User: What surface does this minibinder cover on its target, a bacterial globin?

Target: MTEHPLSPTDVFERIGHEGFERLVHAFYQRVATDDILRPMYPSGDLAPAERRLRLFLEQYFGGPTTYSQQRGHPRLRARHLRFPIDQAARDRWVSLMLAALEEAELPDDVAAIMRQYFEQAATFLINRSPFMGGMFSTQPPQTQDET

Starting binder, 94 residues: QSLFEELKEIARSRNPDAFREFLWRIIERIEEREGEDEEEAEEVEDAIDLIFQLFLLIYYGEEEHARRIFNAYSERIRRRMREIVRRFERELEQ

In silico complex, binder last:
Amino acid sequence: MTEHPLSPTDVFERIGHEGFERLVHAFYQRVATDDILRPMYPSGDLAPAERRLRLFLEQYFGGPTTYSQQRGHPRLRARHLRFPIDQAARDRWVSLMLAALEEAELPDDVAAIMRQYFEQAATFLINRSPFMGGMFSTQPPQTQDET
Amino acid sequence: QSLFEELKEIARSRNPDAFREFLWRIIERIEEREGEDEEEAEEVEDAIDLIFQLFLLIYYGEEEHARRIFNAYSERIRRRMREIVRRFERELEQ
Repeated sequence: MTEHPLSPTDVFERIGHEGFERLVHAFYQRVATDDILRPMYPSGDLAPAERRLRLFLEQYFGGPTTYSQQRGHPRLRARHLRFPIDQAARDRWVSLMLAALEEAELPDDVAAIMRQYFEQAATFLINRSPFMGGMFSTQPPQTQDET
Repeated sequence: QSLFEELKEIARSRNPDAFREFLWRIIERIEEREGEDEEEAEEVEDAIDLIFQLFLLIYYGEEEHARRIFNAYSERIRRRMREIVRRFERELEQ
């Protein structure tokens, strides 16, 4: 009998709150000085965006449903700039997230699942406005044949 | 048929591009009405975020977790989701 392959909903059990906290913090530390992504966050304080993304990812990856229970703080979403995410922003987002994954030192199988998810999420967000409202959702990979 | 089962049927159709473009048009229409019904607009955006999470989880066979997430949202957001899904299904019939 073969073991189950690792699924997205196994990740939270593997790395816990602390793993997501490390990952998302490392990501936003990079965003804070990034010339493409930083302007997409109008607030001078990135901590609310950091918390919201962490809760969203924890929920997606099999953790508590805190994000759904608190369901988008209206003010935090209203603070994000509304503009289309172009290919440059997508590439930068993925680049910074991949660097954060390396810094977080997560298990290789977890990192592989999360890398695939982040690439899919970033691709899906191309041609959307507003930029996530501080959170994002995912869908199966979207074709980018129009761009 | 329950809303969650309708979402599963849409995800199983493997036509996420059509549903994604439909959701995008909803967002654009909300932005064109800026300053009006701001609370409704935020509910729709929350509903859309939820739909996208559920879609991917259902696509990967994580139905139990998708149902947990779906049931954690408020009834207001789930009602908004239902409205969006029904609108999409009507457009498919056209």

Advisor: It covers a largely helical face. The binder's third helix lies across target Phe56, Gln59, Tyr60, Tyr117 and Phe124, and its second reaches Arg128. Later segments meet target Thr9 and the stretch from Gly62 to Arg71. All structures and changes in binding here are computed, not measured.

User: With the starting design as the baseline, should the binder mutant p.Leu56Asn + p.Leu57Phe bind worse?

Advisor: Yes, it is predicted to bind far worse. Both leucines sit in the third helix against target Tyr60, and Leu56 also touches Tyr117. The mutant cannot be placed reliably, so its contacts are unknown. Polar asparagine may suit this aromatic patch poorly, or phenylalanine may crowd it.

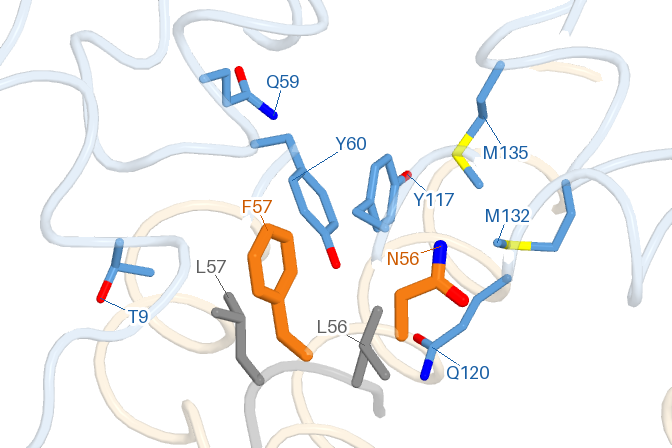
Binder p.Leu56Asn + p.Leu57Phe near target Gln59, Tyr60 and Tyr117, with old side chains gray, new ones orange and target residues blue. Only one of the repeated predictions is pictured each time, with dashes for its possible hydrogen bonds; some don't hold up in repeat predictions, and the text doesn't count them.

User: Does p.Ile27Lys + p.Leu56Phe improve complementarity?

Advisor: Yes, predicted binding improves, and this becomes the baseline. Binder Phe56 keeps the leucine's contacts with target Tyr60 and Tyr117 and adds Gln120, Ala121 and Phe124. In the second helix, Ile27 only grazes target Pro130, and Lys27 has no lasting partner. The binder shifts, and its Glu28 forms a salt bridge with target Arg128. The ring plausibly fills the patch better, though the edits are not separated.

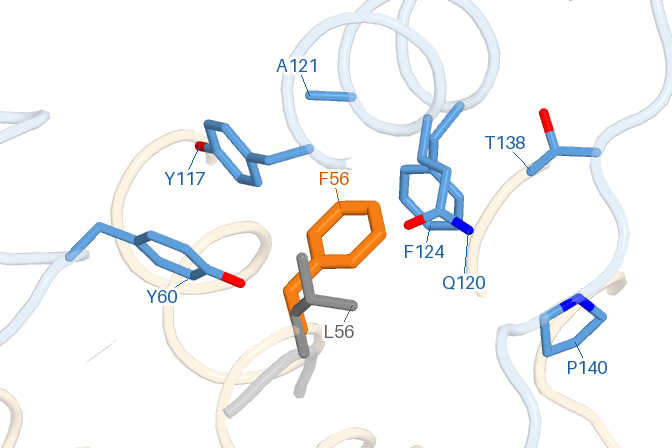
Binder p.Leu56Phe with target Tyr60, Tyr117, Gln120, Ala121 and Phe124.

User: Does p.Arg12Lys + p.Gly35Ser + p.Leu57Glu reduce affinity?

Advisor: Yes, predicted affinity falls sharply. Binder positions 12, in the first helix, and 35, in a loop, have no stable target contact before or after. Glu57 still lies against target Tyr60, but puts a charge where leucine offers a nonpolar surface, a possible cause. As the binder moves, its Glu28 loses target Arg128, and its Asp49 trades target Arg52 and Tyr67 for Arg71 and Pro130.

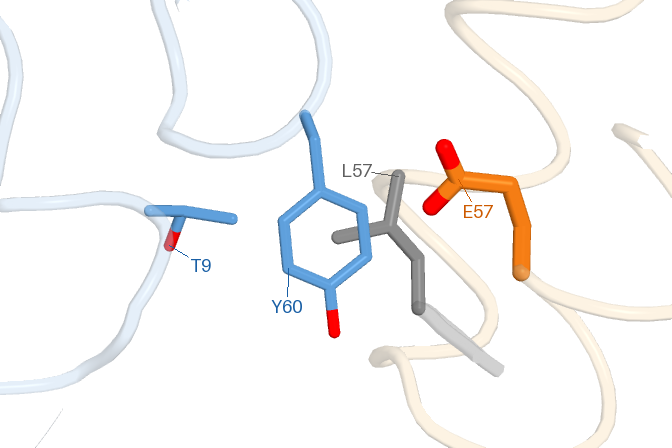
Binder p.Leu57Glu with target Thr9 and Tyr60.

User: p.Glu28Trp + p.His65Asn + p.Ile69Gln: good idea or bad?

Advisor: Bad idea; modelled binding drops steeply. Binder Trp28 rests on target Pro84 but cannot replace the salt bridge to Arg128. In the fourth helix, Asn65 keeps target Thr9, loses Gly62, and moves the histidine's backbone hydrogen bond from target Gln59 to Tyr60. Binder Gln69 retains the isoleucine's contact with target Gln59 and adds a hydrogen bond. That apparently fails to offset the losses in a shifted pose, though no single edit can be blamed.

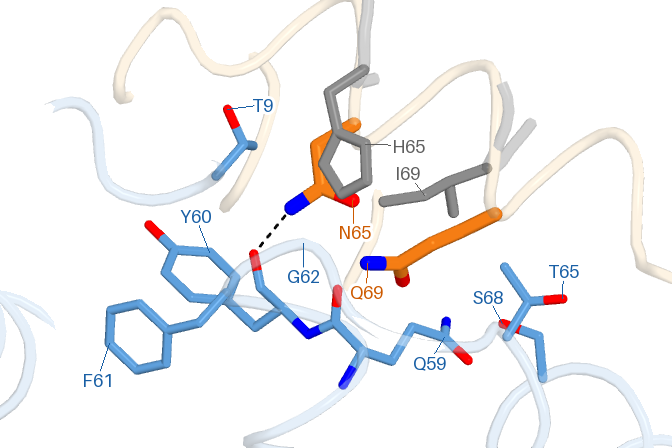
Binder p.His65Asn + p.Ile69Gln with target Thr9, Gln59, Tyr60 and Gly62.

User: How does p.Phe56Trp compare with the baseline?

Advisor: It falls short in predicted affinity. Binder Phe56 fits among target Tyr60, Tyr117, Gln120, Ala121 and Phe124, whereas tryptophan keeps only Phe124. The binder is displaced, and its salt bridges to target Arg128 and Arg52 break. This lone edit suggests that the site has too little room for a fused ring.

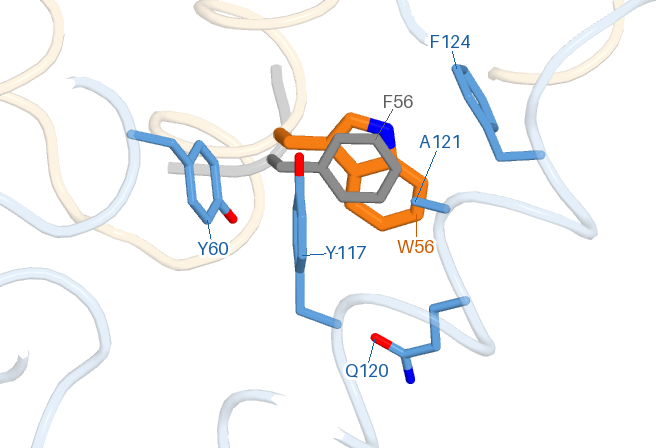
Binder p.Phe56Trp with target Tyr60, Tyr117, Gln120, Ala121 and Phe124.

User: Should p.Glu31Pro + p.Leu57Ile bind worse than the baseline?

Advisor: Yes, weaker binding is expected. Binder Glu31 touches target Ile85 from the second helix, and proline loses that contact. Ile57, like leucine, meets target Tyr60. In the altered pose, binder Glu38 pairs with target Arg79, but Asp49 releases target Arg52 and Tyr67. Proline may distort its helix, or isoleucine's branching may fit less well.

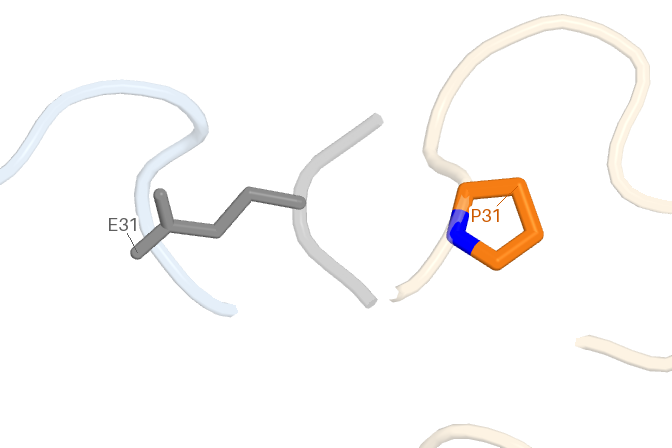
Binder p.Glu31Pro, with the old binder laid onto the new pose and no target residue near enough to draw.

User: Does p.Trp24Leu improve the fit to the target?

Advisor: No, predicted binding worsens. From the second helix, binder Trp24 spreads over target Ile85, Asn127 and Arg128, while leucine only brushes Phe124 and Leu125. The binder moves, and its Glu28 loses target Arg128. The broad ring probably covers this surface in a way the smaller side chain cannot.

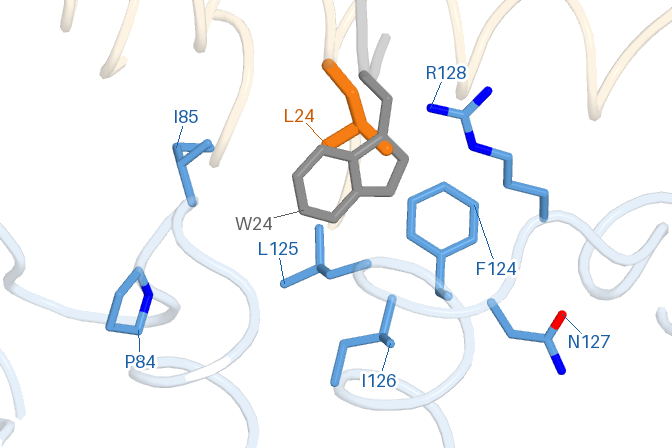
Binder p.Trp24Leu with target Ile85, Phe124, Leu125, Asn127 and Arg128.

User: Does p.Trp24Phe + p.Lys27Met + p.Tyr60Pro lower affinity?

Advisor: Yes, computed affinity decreases. Binder Phe24 keeps target Asn127 and adds Ser129, but gives up Ile85 and Arg128. Position 27 stays without a regular partner. Binder Tyr60, late in the third helix, hydrogen-bonds to target Gln116 and Gln120, and proline loses both. With the pose changed, binder Gln53 also loses target Tyr60 and its hydrogen bond to target Phe56's backbone. Either the smaller ring or helix strain from proline could contribute.

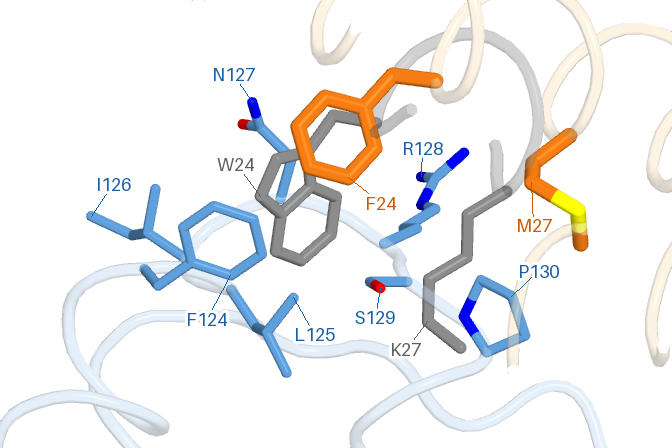
Binder p.Trp24Phe + p.Lys27Met with target Asn127, Arg128, Ser129 and Pro130.

User: Is p.Tyr73Val a good or bad idea for binding?

Advisor: A good idea; predicted affinity rises, making this the baseline. Binder Tyr73, in a loop, leans on target Tyr67 and Ser68, while valine just skims Ser68. Binder Leu50 now reaches target Tyr67, although Asp49 loses its hydrogen bond there and Trp24 loses target Asn127. Removing the ring may let the third helix settle against target Tyr67.

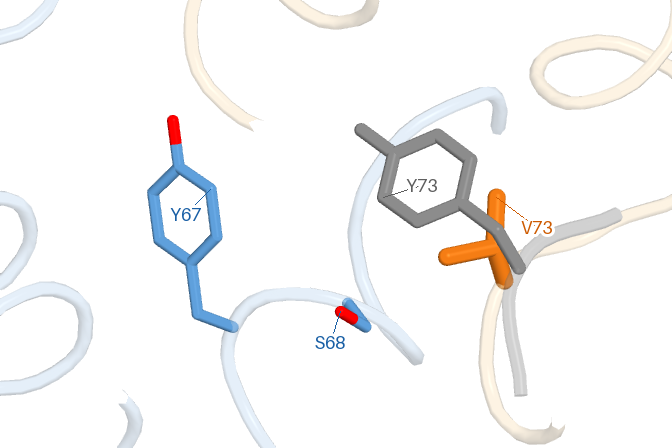
Binder p.Tyr73Val with target Tyr67 and Ser68.

User: How does p.Lys27His compare in affinity?

Advisor: It closely matches the baseline in the prediction, and Lys27 stays. The binder's lysine has only marginal contact with target Gly133 and Gly134, and histidine makes none that persists. Little seems to be at stake in this swap.

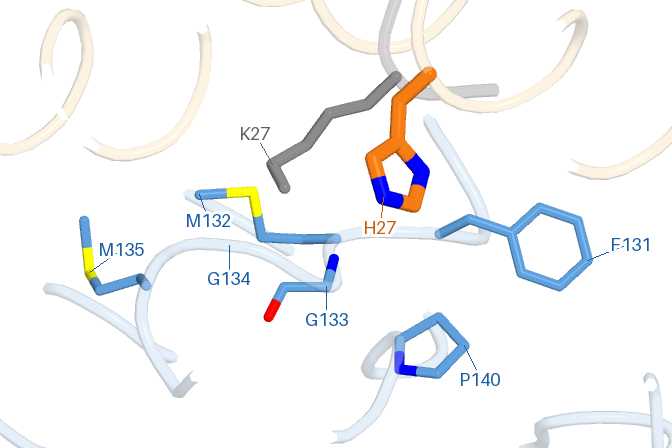
Binder p.Lys27His near target Gly133, Gly134 and Met135.

User: Should p.Arg25Leu + p.Glu42Asp bind worse?

Advisor: No, it should bind about the same by the prediction, so the baseline stands. Binder position 25, in the second helix, holds no target residue either way. In the third helix, Glu42 touches target Ala78, and the shorter Asp42 meets Arg77 as the pose adjusts. Keeping the charge and exchanging neighbours looks like an even trade.

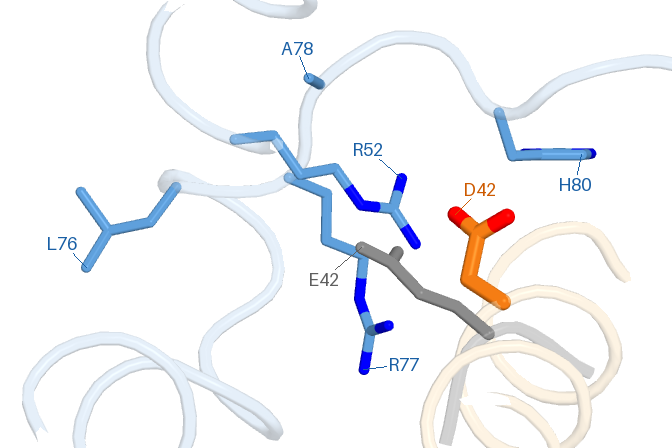
Binder p.Glu42Asp with target Arg77 and Ala78.

User: Does p.Ile58Phe + p.Tyr60Asp + p.Ser74Pro improve complementarity?

Advisor: Yes, modelled binding improves, and all three edits enter the baseline. The pose shifts, and binder Asp60 hydrogen-bonds to target Tyr60, where the old tyrosine bonds to target Gln120. A carboxylate is a good acceptor for a tyrosine hydroxyl. Binder position 58, in the third helix, stays clear of the target. Pro74 keeps the serine's light contact with target Ser68 and Arg71, adds Gln69, and may stiffen its loop. The credit cannot be divided among them.

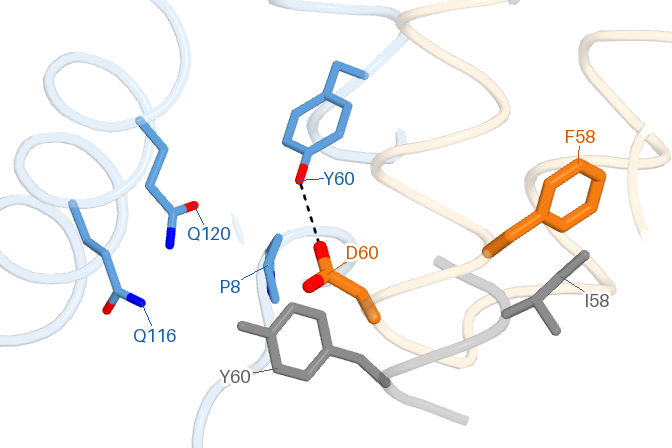
Binder p.Tyr60Asp + p.Ile58Phe with target Tyr60, Gln116 and Gln120.

User: Does p.Leu50Thr reduce affinity?

Advisor: Yes, it is predicted to. Binder Leu50 sits against target Tyr67, while the shorter, more polar threonine only grazes Tyr67 and Ser68. The binder repositions, with Asp46 hydrogen-bonding to target Gly72's backbone and Asp49 pairing with target Arg52. These polar gains apparently do not repay the lost nonpolar packing.

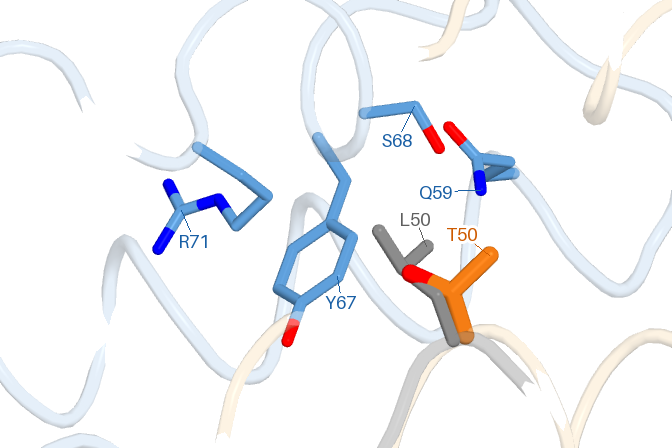
Binder p.Leu50Thr with target Tyr67, Ser68 and Arg71.

User: p.Glu31Lys + p.Asp46Asn + p.Phe56Leu: good or bad?

Advisor: Bad; predicted binding drops by a large margin. Binder Leu56 keeps target Tyr60 and Tyr117 and adds Met132, but gives up Gln120, Ala121 and Phe124. In the same helix, neutral Asn46 forfeits the aspartate's salt bridge to target Arg52, though it stays on Arg71 and hydrogen-bonds to its backbone. Binder position 31 moves from faint contact with target Arg82 to faint contact with Leu81 and Ile85. The shift also separates binder Glu28 from target Arg128. Poorer packing and less negative charge facing the target's arginines may both matter.

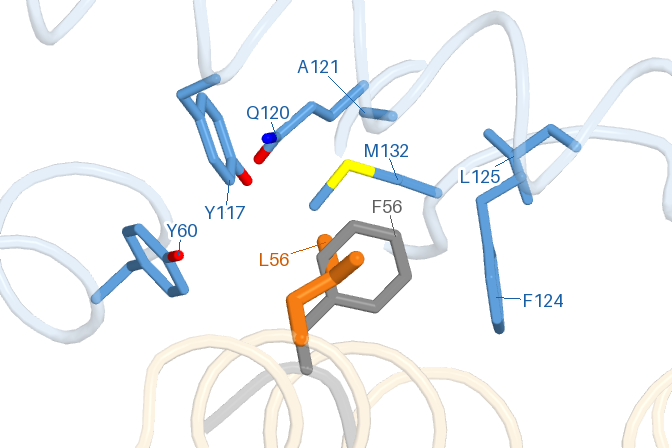
Binder p.Phe56Leu with target Tyr60, Tyr117, Gln120, Ala121, Phe124 and Met132.

User: How does p.Pro74Gln compare with the baseline?

Advisor: It falls far short in computed affinity. Binder Pro74 lightly touches target Ser68, Gln69 and Arg71, and glutamine holds none of them. The pose changes even at the second helix: binder Arg20 leaves target Phe124 to Pro16 and Phe19, while Glu21 and Trp24 lose target Arg128. The proline's own contacts hardly explain so large a drop, so its role may be to shape the loop.

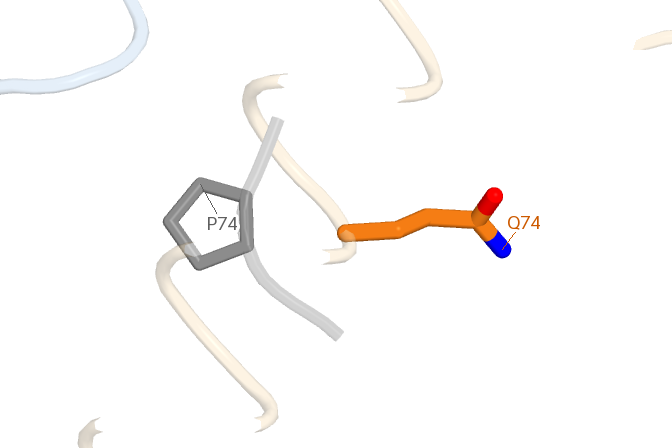
Binder p.Pro74Gln, with the old binder laid onto the new pose and no target residue within drawing range.

User: Which design is best overall?

Advisor: The one carrying p.Ile27Lys + p.Leu56Phe + p.Ile58Phe + p.Tyr60Asp + p.Tyr73Val + p.Ser74Pro. It is predicted to bind far better than the starting design, with a confidently modelled interface.

Its sequence: QSLFEELKEIARSRNPDAFREFLWRIKERIEEREGEDEEEAEEVEDAIDLIFQLFFLFYDGEEEHARRIFNAVPERIRRRMREIVRRFERELEQ

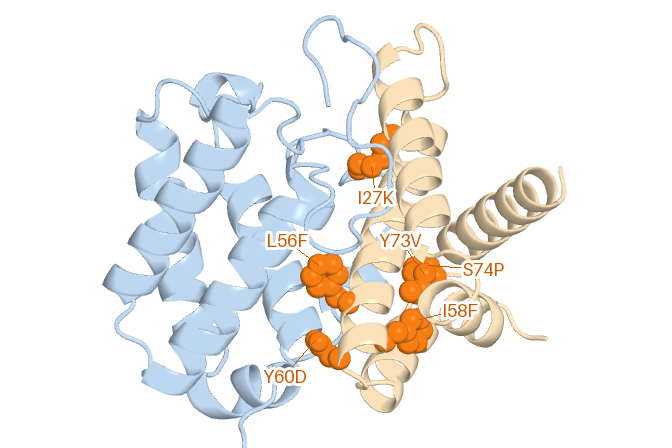
The whole final complex, with the target pale blue, the binder pale orange and side chains that differ from the start as orange spheres.

User: What does this target want from a binder?

Advisor: The predictions favor closely fitted nonpolar side chains with acidic ones around them. At the centre, binder position 56 does best with phenylalanine, among target Tyr60, Tyr117, Ala121 and Phe124. Binder Trp24 covers target Ile85 and Arg128, Leu50 meets target Tyr67, and Leu57 meets target Tyr60.

Around these, the best design pairs binder Glu21 and Glu28 with target Arg128, Glu39 with Arg77, and Asp46 with Arg52. Binder Gln53, Asp60, Glu62 and His65 supply hydrogen bonds, though none is tested alone. In the binder's loop, valine is favored over tyrosine at 73, and proline over glutamine at 74.

Single edits argue against tryptophan at binder position 56, leucine at 24 and threonine at 50. Combined edits suggest, less firmly, avoiding polar side chains at 56 and 57, prolines within the contacting helices, and the removal of acids that pair with the target's arginines.